Q: What is the target, and where does the binder sit?

A: It is a nuclear transport factor 2 family protein from Flavobacterium. The site is a largely aromatic pocket between helices and strands, rimmed by polar loops. All structures and outcomes here are model predictions, not experimental results.

Q: The target sequence is MKNIIIVFVLLTSAISTAQDKYPQSQKELKEKIIALDSKAFEMYNTCNLEQFSTFFTEDLEFYHDKAGYSKGLDKLIESMRNYICNDLNKKVLRKPLTNTFKVYPLEGYGAILTGEHEFYMVENNSEKKTGTAKFTHVWLLIDGTWKMSRILSYDHKATE

The starting minibinder, 64 residues long, is MDDDPNTIEVLITDSDGNEYIAKVKKDPKTAFDMGPTFEEIDKFLEYLKKKTGKTYHFRLLYFF

A model of the two together, with the target as the first chain:
């Protein structure tokens, strides 16, 4: 009796884990943080709350000069869902004033981004400016992934 | 500046599609916590529903 040996060749694909290293120069750090800001607020501007949430720590703290304080990513996302993203035909857009952006290293583990941004309401292919604010964001490099851990939003001024 | 630090600007819409921008005064005793101010707005909108028969919703003009 001939024994049939079936050999299954398991093809393993190399799963590349994209882990960030702390940048070696101020220029690289600034470029990295500005790119992170752009990507995060693209998710904000499209109300992609699933992808937006990936940019934050679970225990983030949010200090807002008008809306007060909150702690936790779940509270941030709930507020976005209920009060920003509750009508997709009337979207809130954030536009950065990138000429105001400054990036300060937290050597080896993070960065502080400061700057100014504008807000718009978009309805029927028309944009109306609704206000301006200043911000400070704390970005942390945690296990190869950059996450925002503190949000300071201040000097909000509504447009007439 | 004519901004009151204890106010927040919201957009109110009614069931007929009318839109109103409102400045809502916060109670200073609760200004640290976003929840109570939003609850007070919702209570006011429910009062308007009882008076007008229309449904009202609010949203923030900005959040970051």
């Amino acid at each position: 009796m001939k024994n049939i040996i079936i050999v299954f060749v398991l093809l393993t694909s190399a799963i590349s884990t994209a882990q960030d290293k702390y940048p070696q120069s101020q220029k690289e750090l600034k470029e990295k943080i500005i790119a992170l800001d752009s990507k995060a607020f693209e998710m904000y501007n499209t109300c992609n709350l699933e992808q937006f949430s990936t940019f934050f720590t679970e225990d983030l703290e949010f200090y807002h000069d008008k809306a007060g304080y909150s702690k936790g990513l779940d509270k941030l996302i709930e507020s976005m869902r209920n009060y920003i993203c509750n009508d997709l035909n009337k979207k809130v857009l954030r536009k950065p004033l990138t000429n105001t952006f400054k990036v300060y290293p937290l050597e080896g583990y993070g960065a502080i981004l400061t700057g100014e941004h504008e807000f718009y309401m978009v309805e029927n292919n028309s944009e109306k400016k609704t206000g301006t604010a200043k911000f400070t964001h704390v970005w942390l490099l945690i296990d190869g992934t950059w996450k925002m851990s503190r949000i300071l939003s201040y000097d909000h001024k509504a447009t007439e | 500046m004519d901004d009151d630090p204890n106010t927040i600007e919201v957009l109110i819409t009614d069931s007929d599609g009318n839109e109103y921008i409102a400045k809502v005064k916060k109670d200073p005793k609760t200004a640290f916590d976003m929840g109570p101010t939003f609850e007070e707005i919702d209570k006011f909108l429910e009062y308007l529903k009882k008076k007008t028969g229309k449904t009202y919703h609010f949203r923030l003009l900005y959040f970051f």

Taking the best design so far as the template, how does L61D fare against it?

A: It is predicted to fare worse. The binder's loop residue Leu61 hydrogen-bonds through its backbone to target Thr130, whereas the aspartate variant has no reliable placement. A charge may be unwelcome so near target Met121.

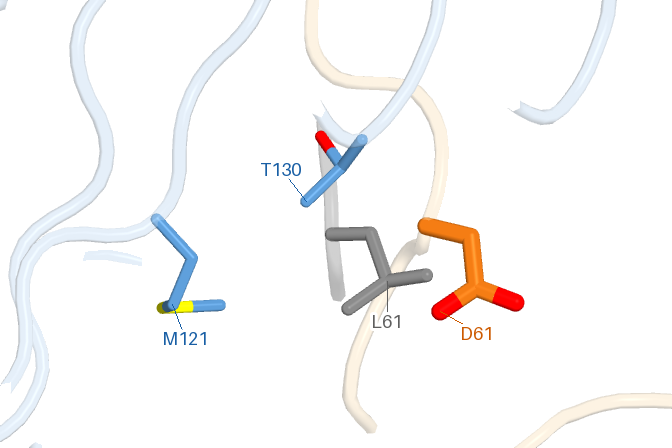
L61D near target Met121 and Thr130, with the old side chain gray, the new one orange and target residues blue. Only one of the repeated predictions is pictured each time, with dashes for its possible hydrogen bonds; the text counts only contacts that most of the models share.

Q: Is the I8K variant a stronger binder than the template?

A: No, it is predicted to be weaker. Ile8, on the binder's first strand, rests against target Lys66 and Ala67. With lysine the binding position becomes uncertain, perhaps because a greasy contact gives way to a positive charge beside another.

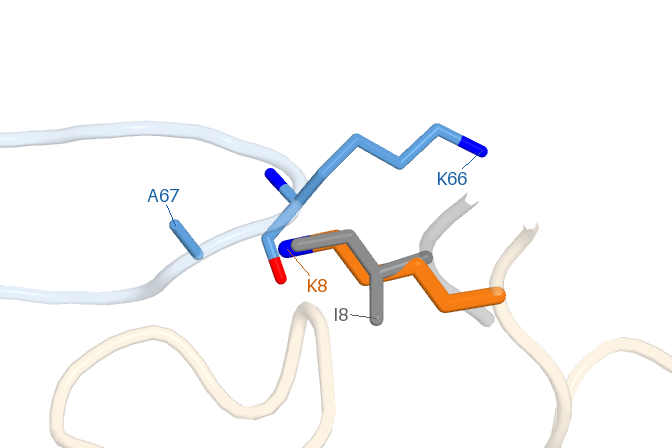
I8K laid onto the template's pose, with target Lys66 and Ala67.

Q: Does F32H bind more poorly than the template, or not?

A: No, it is predicted to bind far more strongly and becomes the template. The binder's loop residue 32 keeps its backbone hydrogen bond with target Tyr69 but stops packing against it. Binder Met34, Phe38 and Leu61 gain packing, while some hydrogen bonds elsewhere disappear. The smaller, more polar ring may let the binder settle differently.

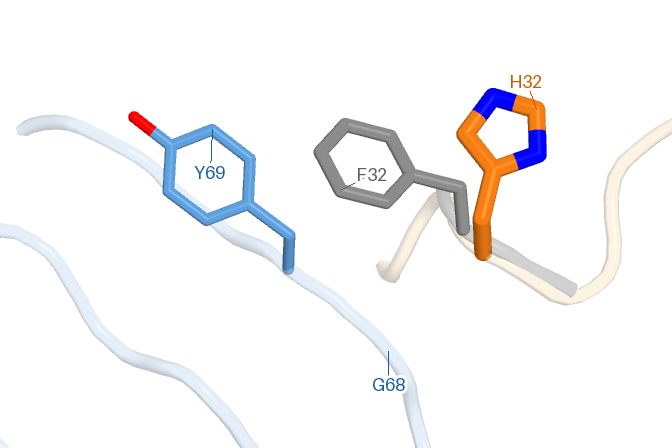
F32H with target Gly68 and Tyr69.

Q: What's the likely effect of H32F, E40R and D42E together?

A: Likely no real change, so the template stays. Binder Phe32 again packs against target Tyr69. In the binder's helix, Glu42 hydrogen-bonds to target Tyr83 as aspartate did, and position 40 still makes no lasting contact. Phenylalanine at 32 thus seems acceptable in this company, though the contacts don't show why.

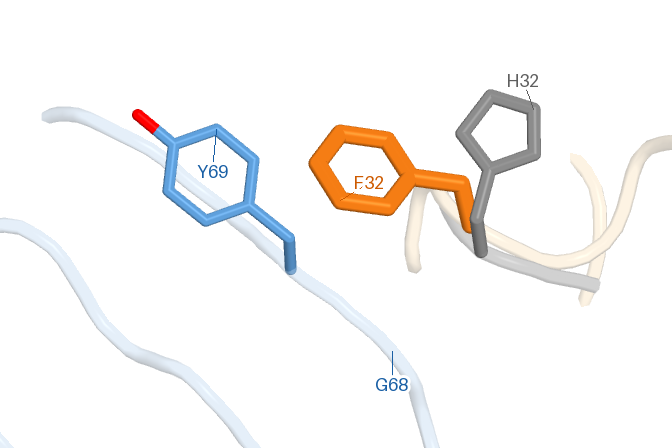
H32F with target Gly68 and Tyr69.

Q: Does F64Y strengthen binding?

A: No, predicted binding is far weaker. Phe64, the binder's last residue, sits in the pocket among target Phe41, Tyr44, Phe52, Phe56, Leu76, His137, Met148 and Ile151. The tyrosine variant cannot be placed with confidence, suggesting that this snug, oily space has little room for a hydroxyl.

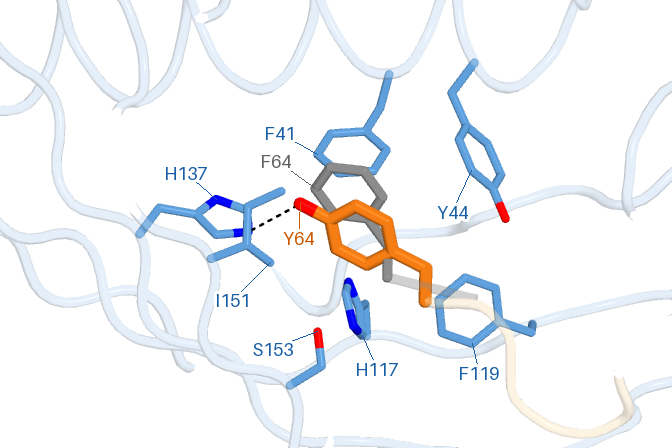
F64Y with target Phe41, Tyr44, His117, Phe119, His137, Ile151 and Ser153.

Q: How does E19Y compare with the template?

A: It is predicted to fare far worse. Glu19, on the binder's second strand, forms a salt bridge with target Lys90, though it also lies near the like-charged target Glu123. Tyrosine leaves no dependable pose. It cannot form that bridge, and its ring may crowd this polar rim.

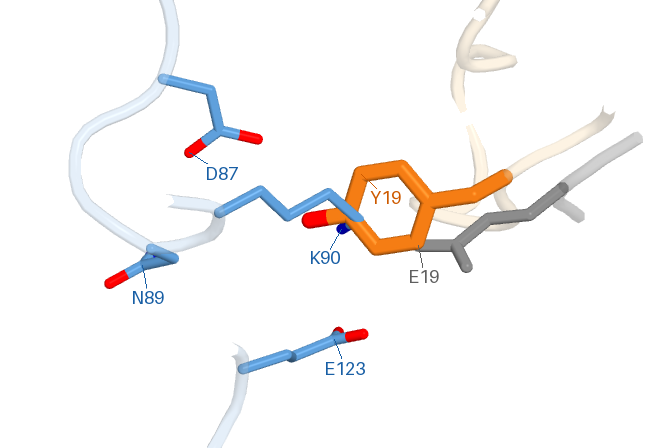
E19Y laid onto the template's pose, with target Asp87, Asn89, Lys90 and Glu123.

Q: Is the P36E variant a stronger binder?

A: Yes, it is predicted to be stronger, and it becomes the template. Neither residue at this position in the binder's helix keeps contact with the target. However, binder Asp4 and Thr7 gain backbone hydrogen bonds to target Lys66, and binder Glu9 now lies against target Ala158. The effect looks indirect, perhaps from freeing the backbone of proline's constraint.

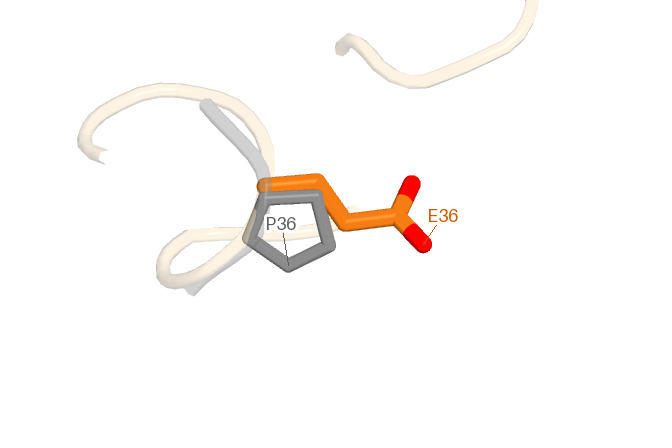
P36E, with no target residue close enough to be drawn.

Q: Do D2N, K26I and M34P together bind more poorly than the template, or not?

A: Yes, far more poorly in the prediction. Binder Pro34, in the helix, has no amide hydrogen and loses methionine's backbone bond with target Tyr69, along with its packing against target Phe62. Binder Ile26, in a loop, still touches target Lys66 but cannot hydrogen-bond to its backbone as lysine did. Position 2 stays out of contact. Either lost bond could matter, but no replacement can be blamed alone.

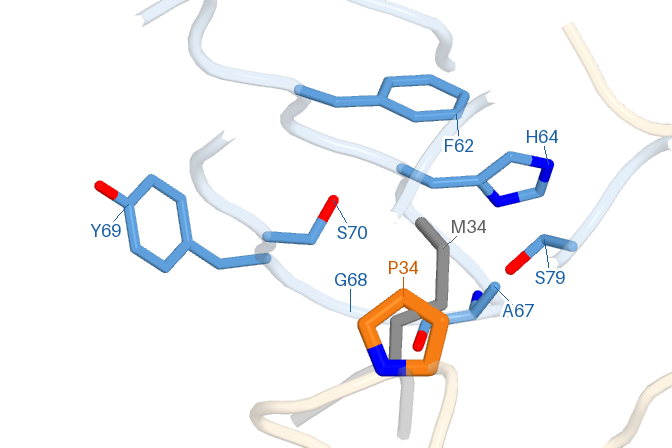
M34P with target Phe62, His64, Ala67, Gly68, Tyr69, Ser70 and Ser79.

Q: What's the likely effect of M34Q?

A: Likely no real change, and the template stands. Binder Gln34 keeps the backbone bond with target Tyr69 and adds hydrogen bonds to target Ser70 and the backbone of target Gly68, but no longer reaches target Phe62. The polar gains plausibly offset the hydrophobic loss.

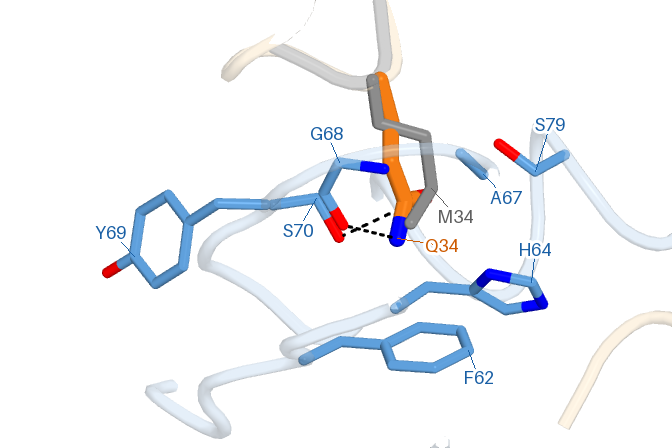
M34Q with target Phe62, His64, Ala67, Gly68, Tyr69, Ser70 and Ser79.

Q: Do F38E, L60I and Y62F together strengthen binding?

A: No, predicted binding is far weaker. In the binder's tail, Ile60 loses leucine's backbone bond with target Tyr83 and its contact with target Ile84. Binder Phe62 leaves target Lys66, Phe119 and His156 for target Ala67 and Tyr83. In the helix, binder Glu38 gains a hydrogen bond to target Tyr83 but loses target Ala67. A reseated tail may be the cost, though the three effects cannot be separated.

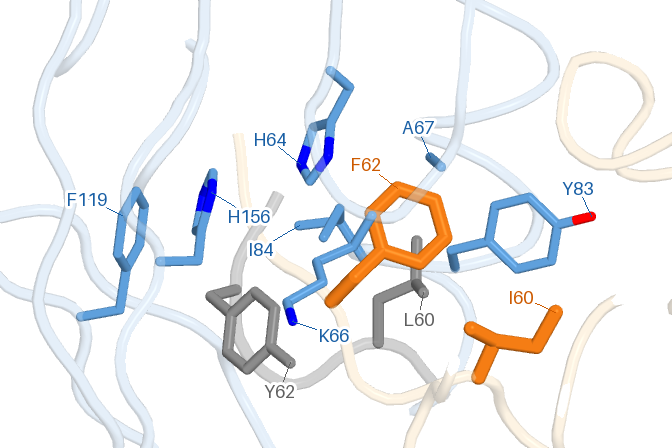
Y62F and L60I with target His64, Lys66, Ala67, Tyr83, Ile84, Phe119 and His156.

Q: How does the combination of E19S, M34Q and R59K fare?

A: It is predicted to fare better, and all three enter the template. Binder Ser19 gives up the salt bridge with target Lys90 but removes the like charge near target Glu123. Lys59, on the binder's third strand, keeps arginine's hydrogen bonds to target Ile84, Asn86 and Lys90 and adds packing against target Met121. Binder Gln34 bonds as it did alone, when it was neutral, so the gain may come from the other two or the combination. The bridge seems dispensable here, which points to bulk as the trouble with tyrosine at 19.

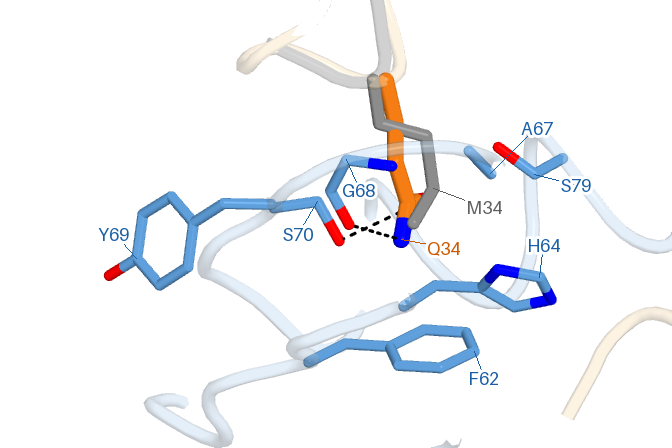
M34Q with target Phe62, His64, Ala67, Gly68, Tyr69, Ser70 and Ser79.

Q: Is the G35E variant a stronger binder?

A: No, it is predicted to be equivalent and is not kept. Gly35 in the binder's helix has no regular partner, while glutamate forms a salt bridge with target Lys75. Such pairs often add little when water competes for both charges.

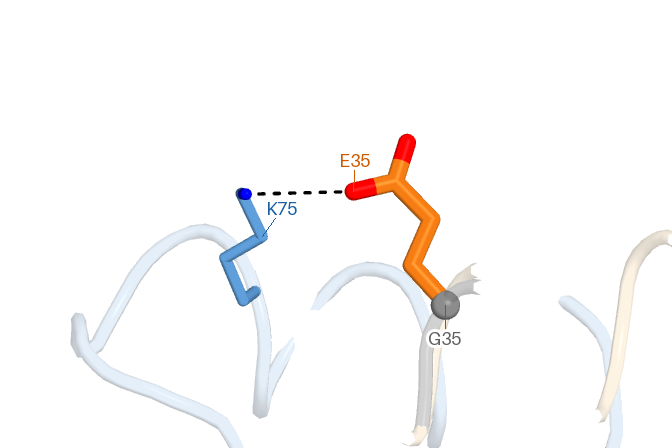
G35E with target Lys75.

Q: Does A31V bind more poorly than the template, or not?

A: Yes, it is predicted to bind more poorly. The binder's loop residue Ala31 grazes target Ala67 and Gly68, and valine loses even that. Binder Thr37 gains contact with target Ala67, but binder Asp42 loses its hydrogen bond to target Tyr83. The branched side chain may nudge the neighboring helix.

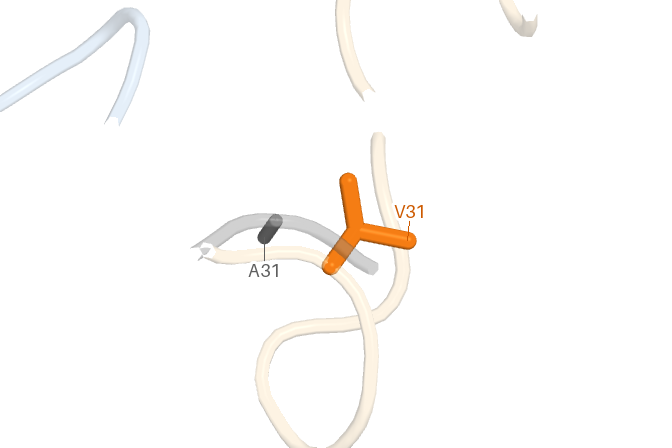
A31V, with no target residue close enough to be drawn.

Q: What's the likely effect of M1Q?

A: Likely no real change, so methionine stays. Binder Met1 leans on target Glu160, while glutamine only brushes target Ala158, Thr159 and Glu160. This contact between chain ends probably contributes little.

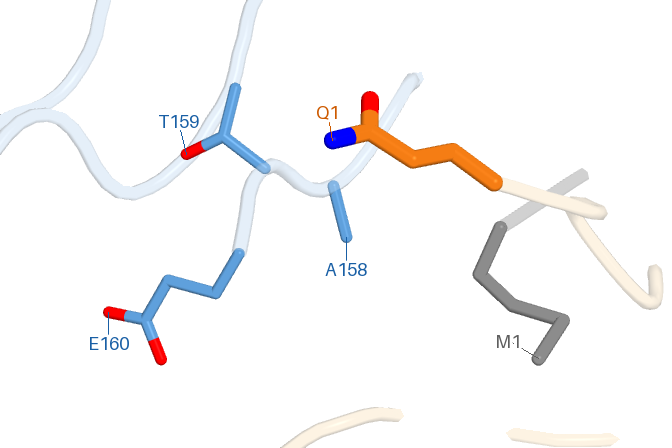
M1Q with target Ala158, Thr159 and Glu160.

Q: Do I8L, K26L and H57K together strengthen binding?

A: No, predicted binding gets weaker. Binder Leu8 and Leu26 hardly reach target Lys66, giving up isoleucine's packing and lysine's packing and hydrogen bond. Binder Glu9 also loses a salt bridge there. On the third strand, binder Lys57 drops histidine's hydrogen bond to target Asp87. Both rim loops seem more loosely held, though each replacement's share is unknown.

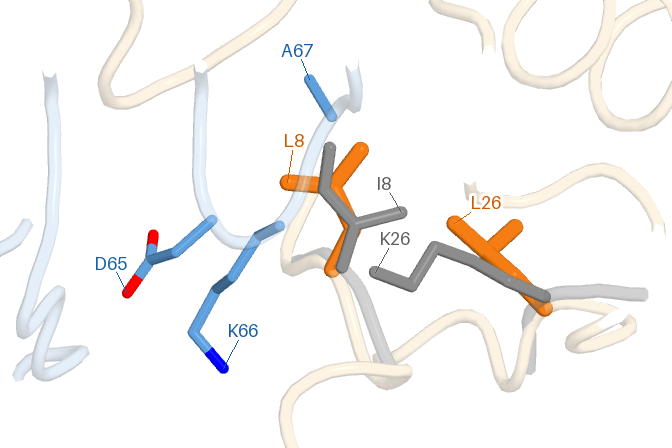
I8L and K26L with target Asp65, Lys66 and Ala67.

Q: How do E9L, I21E and K51A fare together?

A: About equally in the prediction, so the template is unchanged. On the binder's strands, Leu9 still touches target Ala158 but loses the salt bridge with target Lys66, while Glu21 forms one with target Lys128 where isoleucine had no partner. Helix position 51 stays out of contact. One bridge may simply compensate for the other.

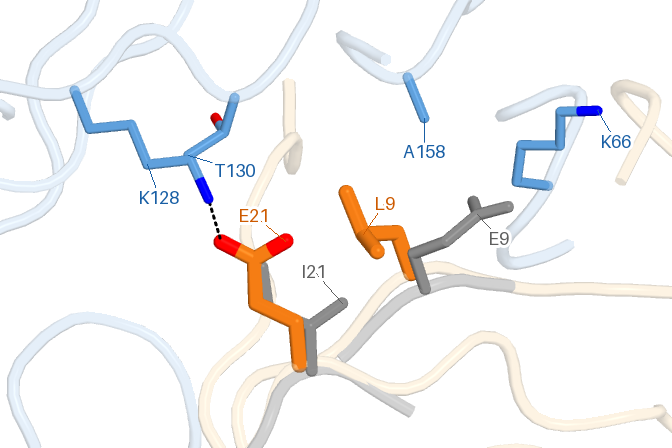
E9L and I21E with target Lys66, Lys128, Thr130 and Ala158.

Q: Which design is best overall?

A: The one carrying E19S, F32H, M34Q, P36E and R59K, predicted to bind far better than the start, with a confidently modelled interface.

Its sequence is MDDDPNTIEVLITDSDGNSYIAKVKKDPKTAHDQGETFEEIDKFLEYLKKKTGKTYHFKLLYFF

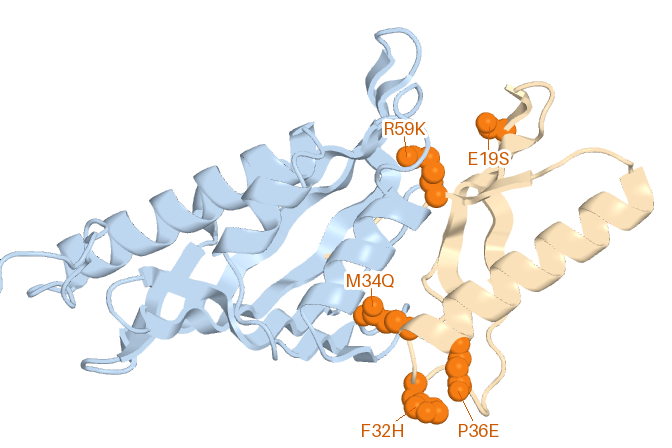
The whole final complex, with the target pale blue, the binder pale orange and side chains that differ from the start as orange spheres.

Q: What does this target want from a binder?

A: The predictions favor a hydrophobic, aromatic tail. Binder Phe64 fills the pocket, with Phe63 and Tyr62 packed nearby, while Leu60 and Leu61 make backbone bonds to target Tyr83 and Thr130.

At the rim, they favor binder Ile8 and Lys26 holding target Lys66, and binder His57 and Lys59 hydrogen-bonding around target Ile84 to Lys90, although several of these are tested only in groups. Binder positions 32 and 34 should keep their backbone bonds with target Tyr69, with histidine at 32 and glutamine or methionine at 34. Glutamate is preferred to proline at 36, and small serine suits 19.

They disfavor tyrosine at binder positions 64 and 19, aspartate at 61, lysine at 8, valine at 31 and possibly proline at 34. New salt bridges at the edge bring no clear predicted gain.